# Residue replacements in an antibody Fv against a DUF1488 protein

The target is a DUF1488 domain-containing protein from Stenotrophomonas.

Target sequence: MTTYSAIHFNVSIETSGTDPFVARGFVHPQKSMEPLRQVFGEGATKAEAIAAARQMADLAASEMWLDPRYKRHID

Starting Fv, numbered sequentially along each chain: VH: EVQLVESGPSLVKPSQTLSLTCSVTGDSSKSSLWNWIRKFPGNKLEFMGYIFYADFIDYKPSLKSRISITRDTSKNQYFLQLNSVTAEDTATYYCARSLFRRSGFTFPFAYWGQGTSVTVSS VL: DIQMTQTTSSLSASLGDGITISCRASQDVFKNLNWYQQKPDGTVKLLIYYASKLQSGVPSRFSGSGSGTDYSLTISNLEQEDIATYFCQQSFIWPYTFGGGTKLEIK

Predicted complex (target, then binder):
């Protein structure tokens, strides 16, 4: 499982499968562990699946950051 | 061409477990989400949960304590179990495939089965 | 959960007319909004995804628009086969949720 921060959101990514490798990511506010968005990726390798899901998670965090509702969990 | 067919009992008694099967023919299921949706009397739709390739699973939180979605890869079948049913679980149940691209976060329910009607009654 | 509202539960129109069905989300869904058609026989079909993208095999008289919290499905040149109930659905925040549906009748 891969974890990192995108803006003010935590991201966790899990991988599974082998043909293709698939990844599922969760994006949630840093003060809340409840997942708000799910993202998915696939690839010929585990790294490619993670990279595809990570691209989607970064986009999702950018969209959520534009909404004042999600910003209230930062302060 | 993908075809989905729901099957199972049409009548279930209260407190029992509702068990349904989604049989899939056609295209590969590996890079797809396989969803369960139900339509109540009065035409309200409820998304229940999904299974994604290699057993990534999630459920609507309000159902989480009594729902199970599983699969049998050898038969290309997907299963729904709903425990402790009441009359409020009377609905038409659908399985649906979400098309998966290389990546994404918007997965509409692109292909639906025809649905199977389930009544929960004594 | 995000609440999806279709304030019009039923509407009636004539063959050849155009109609617009509205859908409002309780928060911005950033165009993660889909439309489905349920025919009277119970069959369900995806029409529009990502607010405005037409699903393969769906006639071009169907179109979607909107952003933020407000979305619309437009059907032009109504045909008899368009008798159905239309549902919007958000796929932005888990769990995904549907609108209450709008039943279209041809008079």
């Amino acid at each position: 499982m891969t974890t990192y921060s995108a803006i003010h959101f935590n991201v966790s990514i899990e991988t599974s499968g082998t043909d293709p490798f698939v990844a599922r990511g969760f994006v949630h506010p840093q003060k809340s562990m409840e997942p708000l968005r799910q993202v998915f990726g696939e690839g010929a390798t585990k790294a490619e699946a993670i990279a595809a899901a990570r691209q989607m998670a970064d986009l999702a965090a950018s969209e959520m950051w534009l909404d004042p509702r999600y910003k209230r969990h930062i302060d | 061409e993908v075809q989905l067919v729901e099957s199972g009992p049409s009548l279930v008694k209260p407190s029992q477990t509702l068990s349904l099967t989604c049989s899939v023919t056609g295209d590969s299921s590996k890079s797809s989400l396989w969803n369960w949706i139900r339509k109540f009397p009065g035409n309200k739709l409820e998304f229940m949960g999904y299974i994604f390739y290699a057993d990534f699973i999630d459920y609507k939180p309000s159902l989480k304590s009594r729902i199970s979605i599983t699969r049998d890869t050898s038969k290309n079948q997907y299963f729904l179990q709903l425990n402790s049913v009441t009359a409020e679980d009377t609905a038409t149940y659908y399985c649906a495939r979400s098309l998966f691209r290389r990546s994404g976060f918007t997965f509409p329910f692109a292909y639906w089965g025809q649905g199977t009607s389930v009544t929960v009654s004594s | 959960d995000i609440q999806m509202t279709q304030t019009t539960s039923s509407l009636s129109a004539s063959l050849g007319d155009g109609i617009t069905i509205s859908c409002r989300a309780s928060q911005d869904v950033f165009k993660n909004l889909n439309w489905y058609q349920q025919k009277p026989d119970g069959t369900v079909k995806l029409l529009i995804y990502y607010a405005s993208k037409l699903q393969s095999g769906v006639p071009s008289r169907f179109s979607g628009s909107g952003s933020g919290t407000d979305y619309s499905l437009t059907i032009s040149n109504l045909e008899q086969e368009d008798i159905a109930t239309y549902f919007c659905q958000q796929s932005f925040i888990w769990p995904y949720t549907f609108g209450g549906g709008t039943k279209l009748e041809i008079k």

Nothing here is measured: all structures and effects on binding are a model's predictions.

## Heavy S103T

Heavy S103, in CDR-H3, rests against target A52 and M56. With threonine, the predicted interface is about as good as that of the starting design, which remains the reference. Both contacts persist, so the added methyl group seems to fit without contributing.

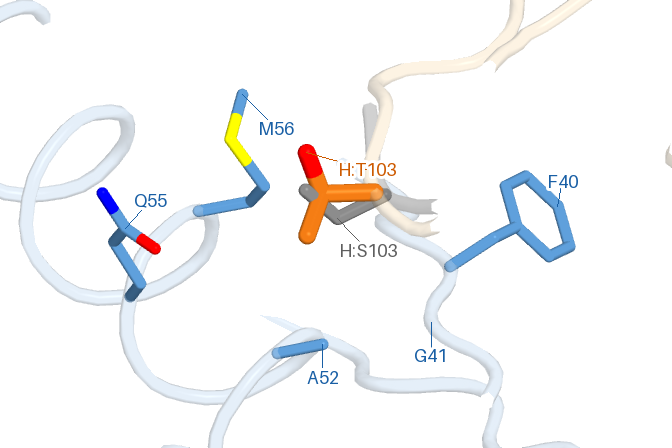
Heavy S103T near target A52 and M56, with the old side chain gray, the new one orange and target residues blue. These views use one predicted model apiece and draw its polar contacts as dashes; a bond that most other predictions lack is treated as absent in the text.

## Heavy F56N

Heavy F56, in CDR-H2, lies across two target strands, covering E14 to S16 and V22 to R24. Asparagine is predicted to be strongly destabilizing and is dropped. The mutant cannot be placed reliably on the target; a small amide probably cannot replace the broad face of the ring.

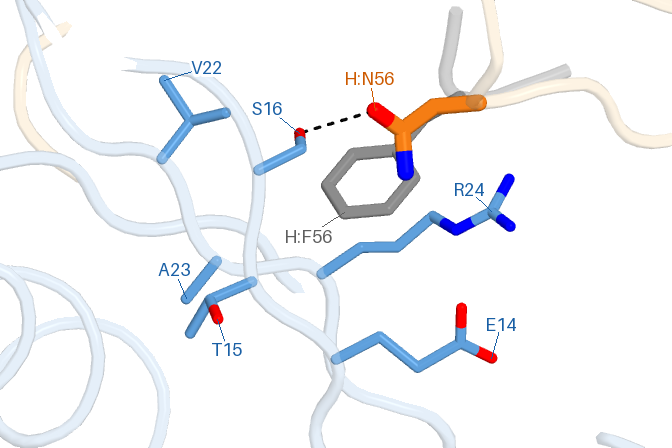
Heavy F56N beside target E14 to S16 and V22 to R24.

## Light F30Y

Light F30, in CDR-L1, touches target L66. Following replacement by tyrosine, modelled binding is essentially unaltered, and the reference stands. The ring now meets target E63 and D67, apparently an even trade.

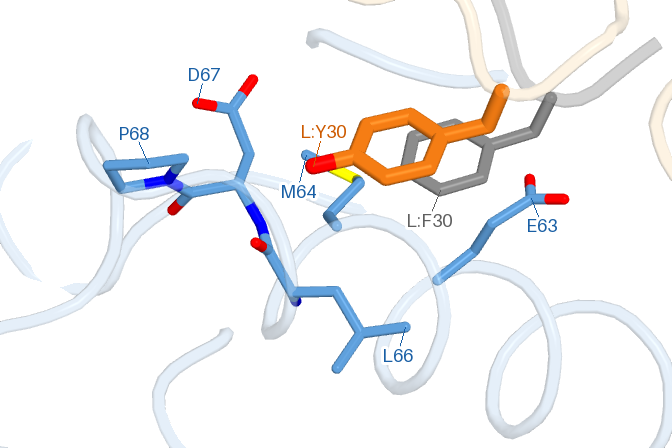
Light F30Y with target E63, L66 and D67.

## Heavy F100L/R101K

In CDR-H3, heavy F100 covers target F40, G41 and E42, while heavy R101 grazes E42. The pair has no net predicted effect and is not kept. Leucine retains only the F40 contact and lysine has no steady partner, suggesting that the ring's further reach is dispensable.

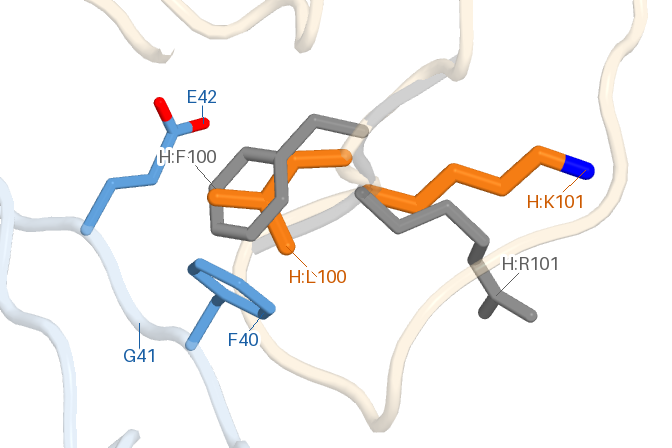
Heavy F100L/R101K beside target F40, G41 and E42.

## Heavy L33R/F56W and light I93L

Heavy L33, in CDR-H1, touches target F40, heavy F56 spans the two strands, and light I93, in CDR-L3, meets target L36. The mutant's predicted interface is far worse, so the reference is retained.

Tryptophan and leucine keep their predecessors' partners, but arginine hardly reaches F40. Heavy Y50 also loses F40, heavy I57 its hydrogen bond to target R24, and light W94 its packing on target Q38. A charge beside the F40 ring is a plausible cause, though not an isolated one.

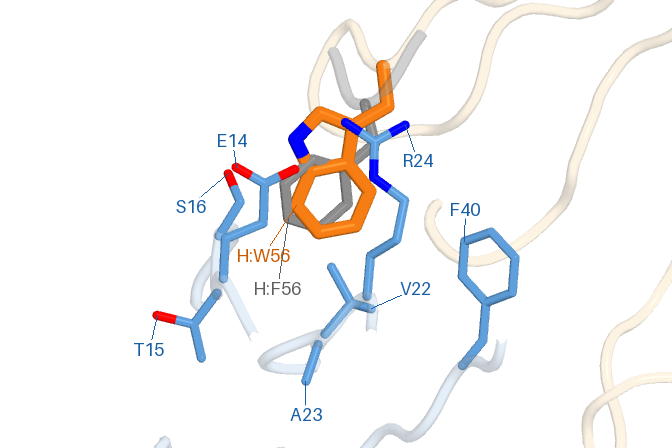
Heavy F56W with target E14 to S16, V22 to R24 and F40.

## Heavy F100V and light W94H

Heavy F100 lies along target F40 to E42; light W94, in CDR-L3, rests on target Q38 and shares a backbone hydrogen bond with target L36. The computed verdict is neutral, and neither replacement is kept. Both new residues only brush the target, while heavy D55 gains a hydrogen bond to the backbone of target G17, which may compensate.

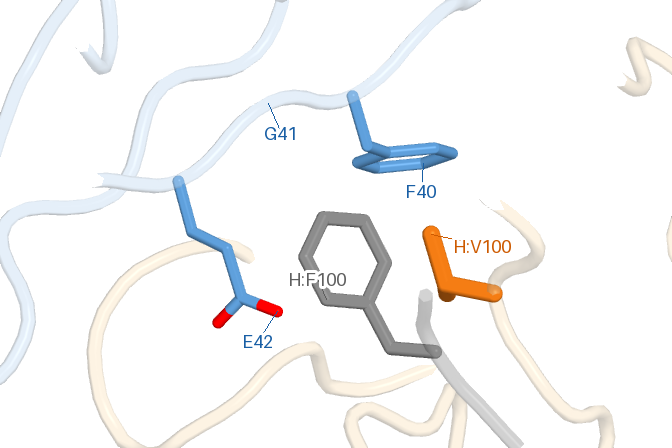
Heavy F100V near target F40, G41 and E42.

## Heavy F52L

Heavy F52, in CDR-H2, contacts target V22 and F40. With leucine, predicted binding is enhanced, and this mutant becomes the reference. The partners are unchanged, so contacts alone do not explain the gain. A smaller, more flexible side chain may fit this nonpolar patch more comfortably.

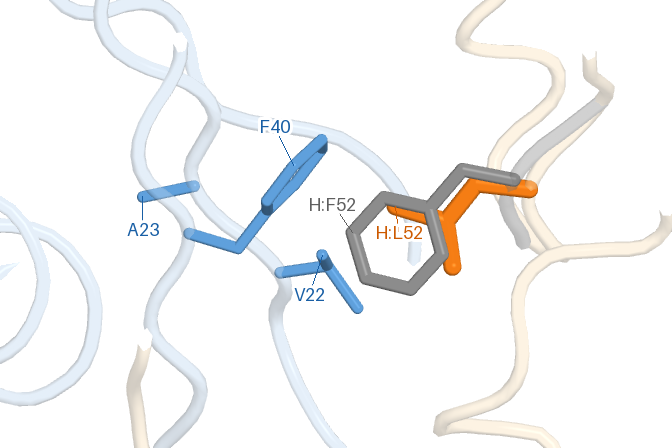
Heavy F52L with target V22, A23 and F40.

## Heavy L33V and light W94L

Heavy L33 touches target F40, and light W94 holds target L36 and Q38. Shrinking both impairs modelled binding, and the mutant is set aside. Valine loses F40, while leucine keeps Q38 but loses the backbone bond to L36. Since the mutant with histidine at light 94 tolerates losing that bond, suspicion leans toward the shortened heavy 33.

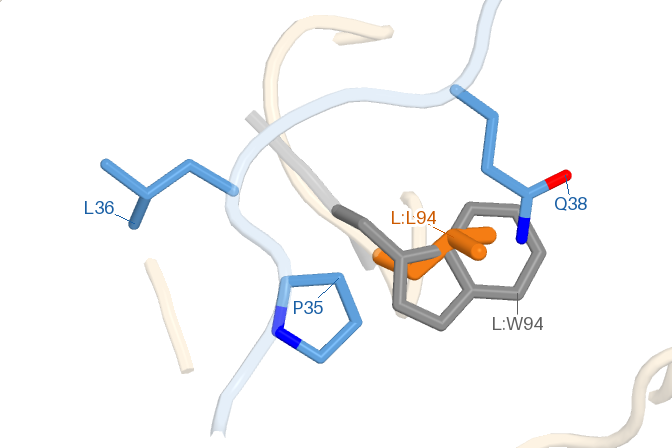
Light W94L beside target P35, L36 and Q38.

## Heavy F100I

In the current reference, heavy F100 touches target F40 and E42. The interface predicted with isoleucine is about equal, and the reference stays. Isoleucine keeps F40, and heavy Y53 gains a hydrogen bond to the backbone of target P20. Again, heavy 100 appears not to need a ring.

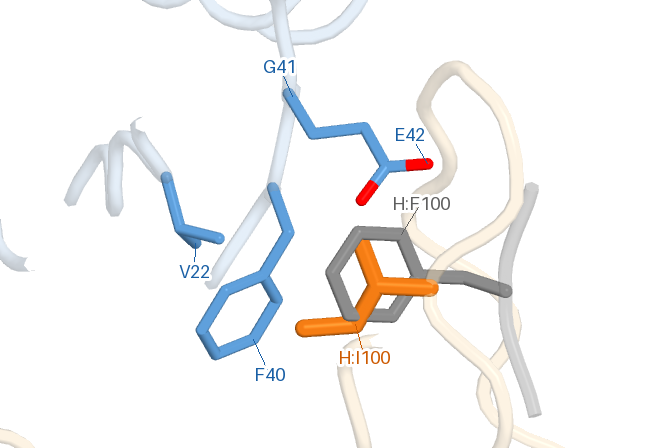
Heavy F100I with target V22 and F40 to E42.

## Heavy G104P

Heavy G104, in CDR-H3, forms a backbone-to-backbone hydrogen bond with target F40. Proline is computed to be destabilizing and is discarded. That bond disappears, as do heavy R102's backbone bond to target E42 and heavy S103's contacts with target A52 and M56. Proline lacks an amide hydrogen and restricts the backbone, which probably disrupts the loop's pairing with the target strand.

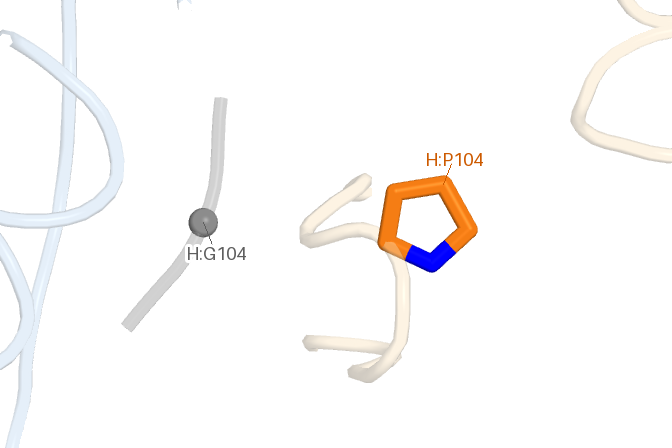
Heavy G104P, with the old binder laid onto the new pose and no target residue close enough to draw.

## Heavy Y53L/F100I and light N32Y

Heavy Y53, in CDR-H2, touches target G17 and V22 and hydrogen-bonds to the T18 backbone. Heavy F100 meets target F40 and E42, and light N32, in CDR-L1, skims target R37 and E63. Following the three replacements, predicted binding improves, and all enter the reference.

Leucine settles on target S16 and V22, isoleucine on F40 and G41, and tyrosine both packs against and hydrogen-bonds to helical E63. Heavy D55 gains a bond to target S16, although heavy R102 loses its bond to E42. Because heavy F100I alone is neutral, the other two are likelier contributors, but their shares are unresolved.

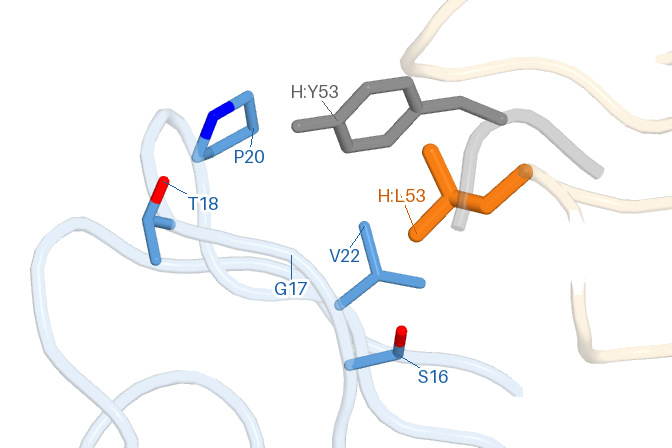
Heavy Y53L among target S16, G17, T18 and V22.

## Heavy I57A/T106A

Heavy I57, in CDR-H2, bonds to target R24 through its backbone; heavy T106, in CDR-H3, scarcely meets target F40. Trimming both has no net computed effect, and the reference is unchanged. The R24 bond survives, as suits a main-chain interaction. Heavy A106 makes no steady contact, while heavy F107 gains F40 and heavy F56 loses target V22 and A23.

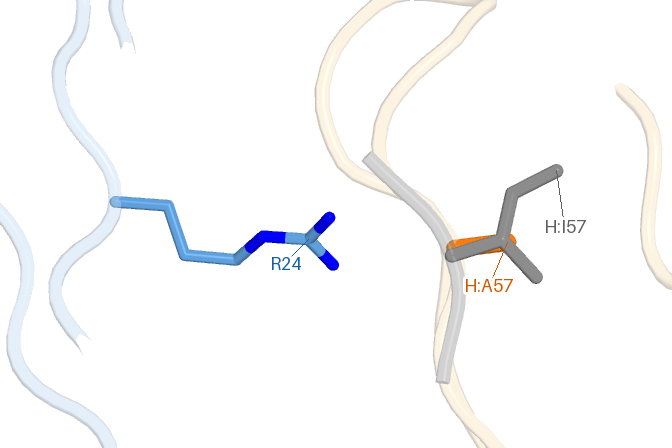
Heavy I57A beside target R24.

## Light Y32S

Light Y32 lies against target E63 and hydrogen-bonds to it. With serine, the predicted interface is worse than the reference's, so tyrosine stays. Serine bonds to target R37 instead and is presumably too short to reach E63. This supports a contribution from tyrosine to the earlier gain.

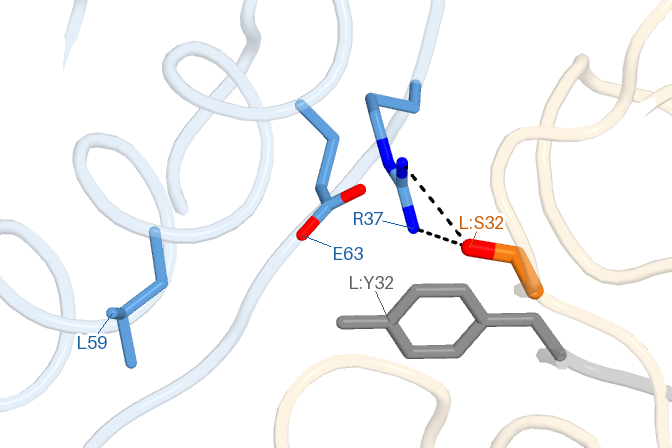
Light Y32S with target R37, L59 and E63.

## Heavy I100R/T106G and light Y32F

Heavy I100 covers target F40 and G41, heavy T106 grazes F40, and light Y32 engages target E63. The combination is predicted to be severely destabilizing and is rejected. No reliable bound arrangement emerges, so contacts offer no explanation. Charge near F40, a looser loop and the missing hydroxyl could each contribute.

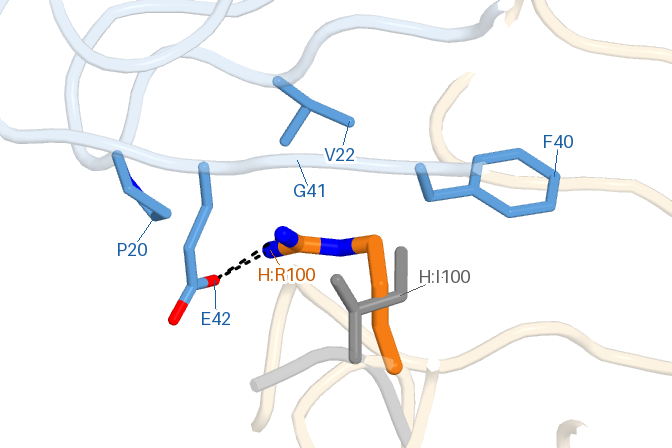
Heavy I100R near target P20, V22 and F40 to E42.

## Heavy D58F and light W94I

Heavy D58, in CDR-H2, hydrogen-bonds to target Q38, on which light W94 also rests. After both replacements, expected binding is about the same, and neither is adopted. Both new side chains reach target F26, and isoleucine preserves the Q38 contact and the backbone bond to target L36. Light Y96 now bonds to Q38, perhaps standing in for the aspartate, but some packing is lost elsewhere.

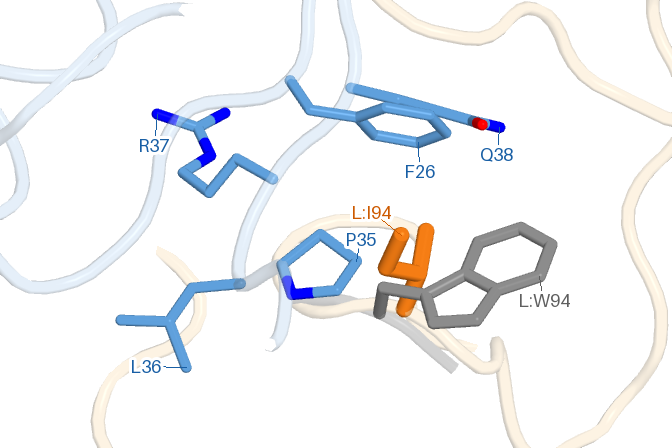
Light W94I with target F26, P35, L36 and Q38.

## Heavy L52F/F107Q and light W94I

Heavy L52 touches target V22 and F40, heavy F107 in CDR-H3 has no steady partner, and light W94 holds target L36 and Q38. The predicted consequence is impaired binding, and the reference stands.

Phenylalanine keeps leucine's partners, glutamine reaches F40, and isoleucine adds target F26 and R37, while heavy D58 loses its bond to Q38. Undoing the favorable heavy F52L may account for the decline, although the other replacements cannot be excluded.

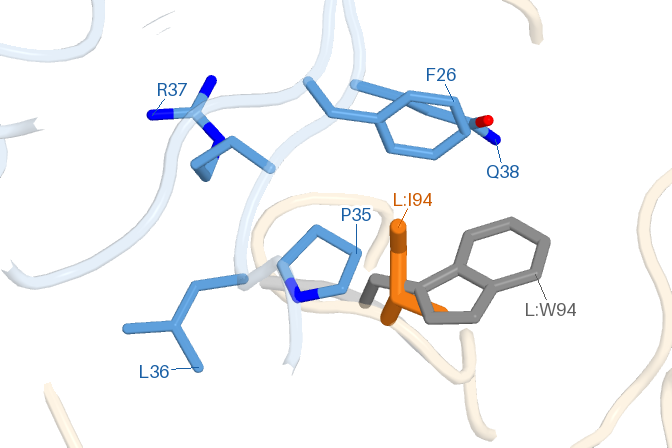
Light W94I beside target F26 and P35 to Q38.

## Heavy F105N/A110D

In the reference's CDR-H3, heavy F105 only brushes target M56, and heavy A110 makes no lasting contact. The mutant's predicted interface is better, and both replacements are kept.

Asparagine packs against target F40 and M56, hydrogen-bonds to the F40 backbone, and uses its own backbone to bond with target R37. Heavy K30 gains a salt bridge to target D19, while light Y32 loses target E63. A small amide plausibly suits the exposed strand backbone, but an indirect effect of the aspartate, which has no steady target contact, remains possible.

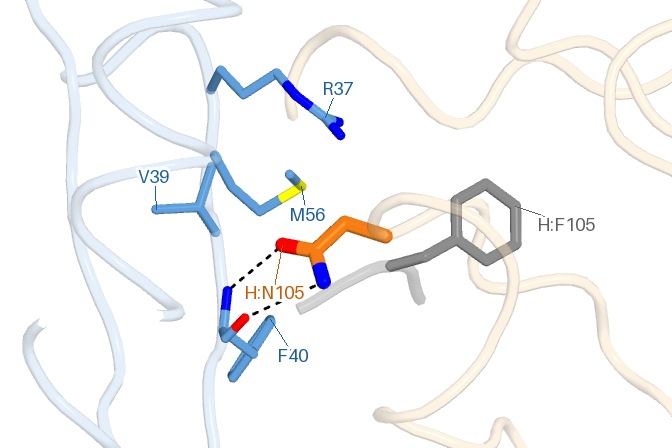
Heavy F105N with target R37, V39, F40 and M56.

## Heavy F52L/Y53L/F100I/F105N/A110D and light N32Y

Together, these replacements give the best design of the series, with a confidently modelled interface and predicted binding far better than at the start.

Final Fv: VH: EVQLVESGPSLVKPSQTLSLTCSVTGDSSKSSLWNWIRKFPGNKLEFMGYILLADFIDYKPSLKSRISITRDTSKNQYFLQLNSVTAEDTATYYCARSLIRRSGNTFPFDYWGQGTSVTVSS VL: DIQMTQTTSSLSASLGDGITISCRASQDVFKYLNWYQQKPDGTVKLLIYYASKLQSGVPSRFSGSGSGTDYSLTISNLEQEDIATYFCQQSFIWPYTFGGGTKLEIK

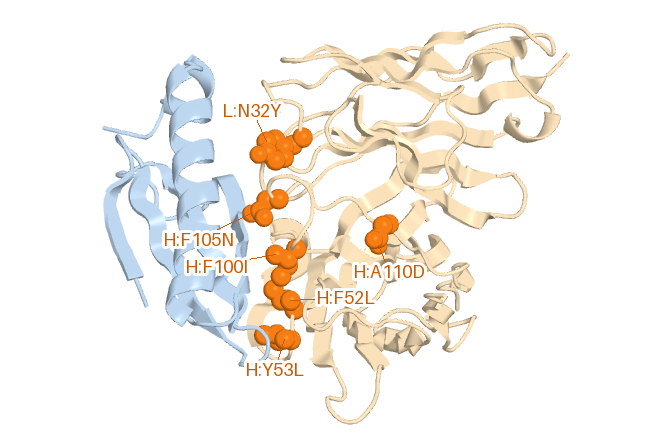
The whole final complex, with the target pale blue, the binder pale orange and side chains that differ from the start as orange spheres.

The predictions favor nonpolar side chains around target V22 and F40: leucine at heavy 33, 52 and 53, with more latitude at heavy 100. They favor a broad ring at heavy 56 across the target strands, glycine over proline at heavy 104, and asparagine at heavy 105, tested only alongside aspartate at 110. Tyrosine is preferred to serine at light 32, although its target partner shifts from E63 to R37. Heavy Y50 and D58 and light F92 to W94 hold the target strand from L36 to R38, with some tolerance at heavy 58 and light 94.

The clearest things to avoid are a small polar residue at heavy 56 and proline at heavy 104. Less certainly, since the evidence comes from combined replacements, the predictions also disfavor shortening heavy 33 or placing arginine beside target F40 at heavy 33 or 100.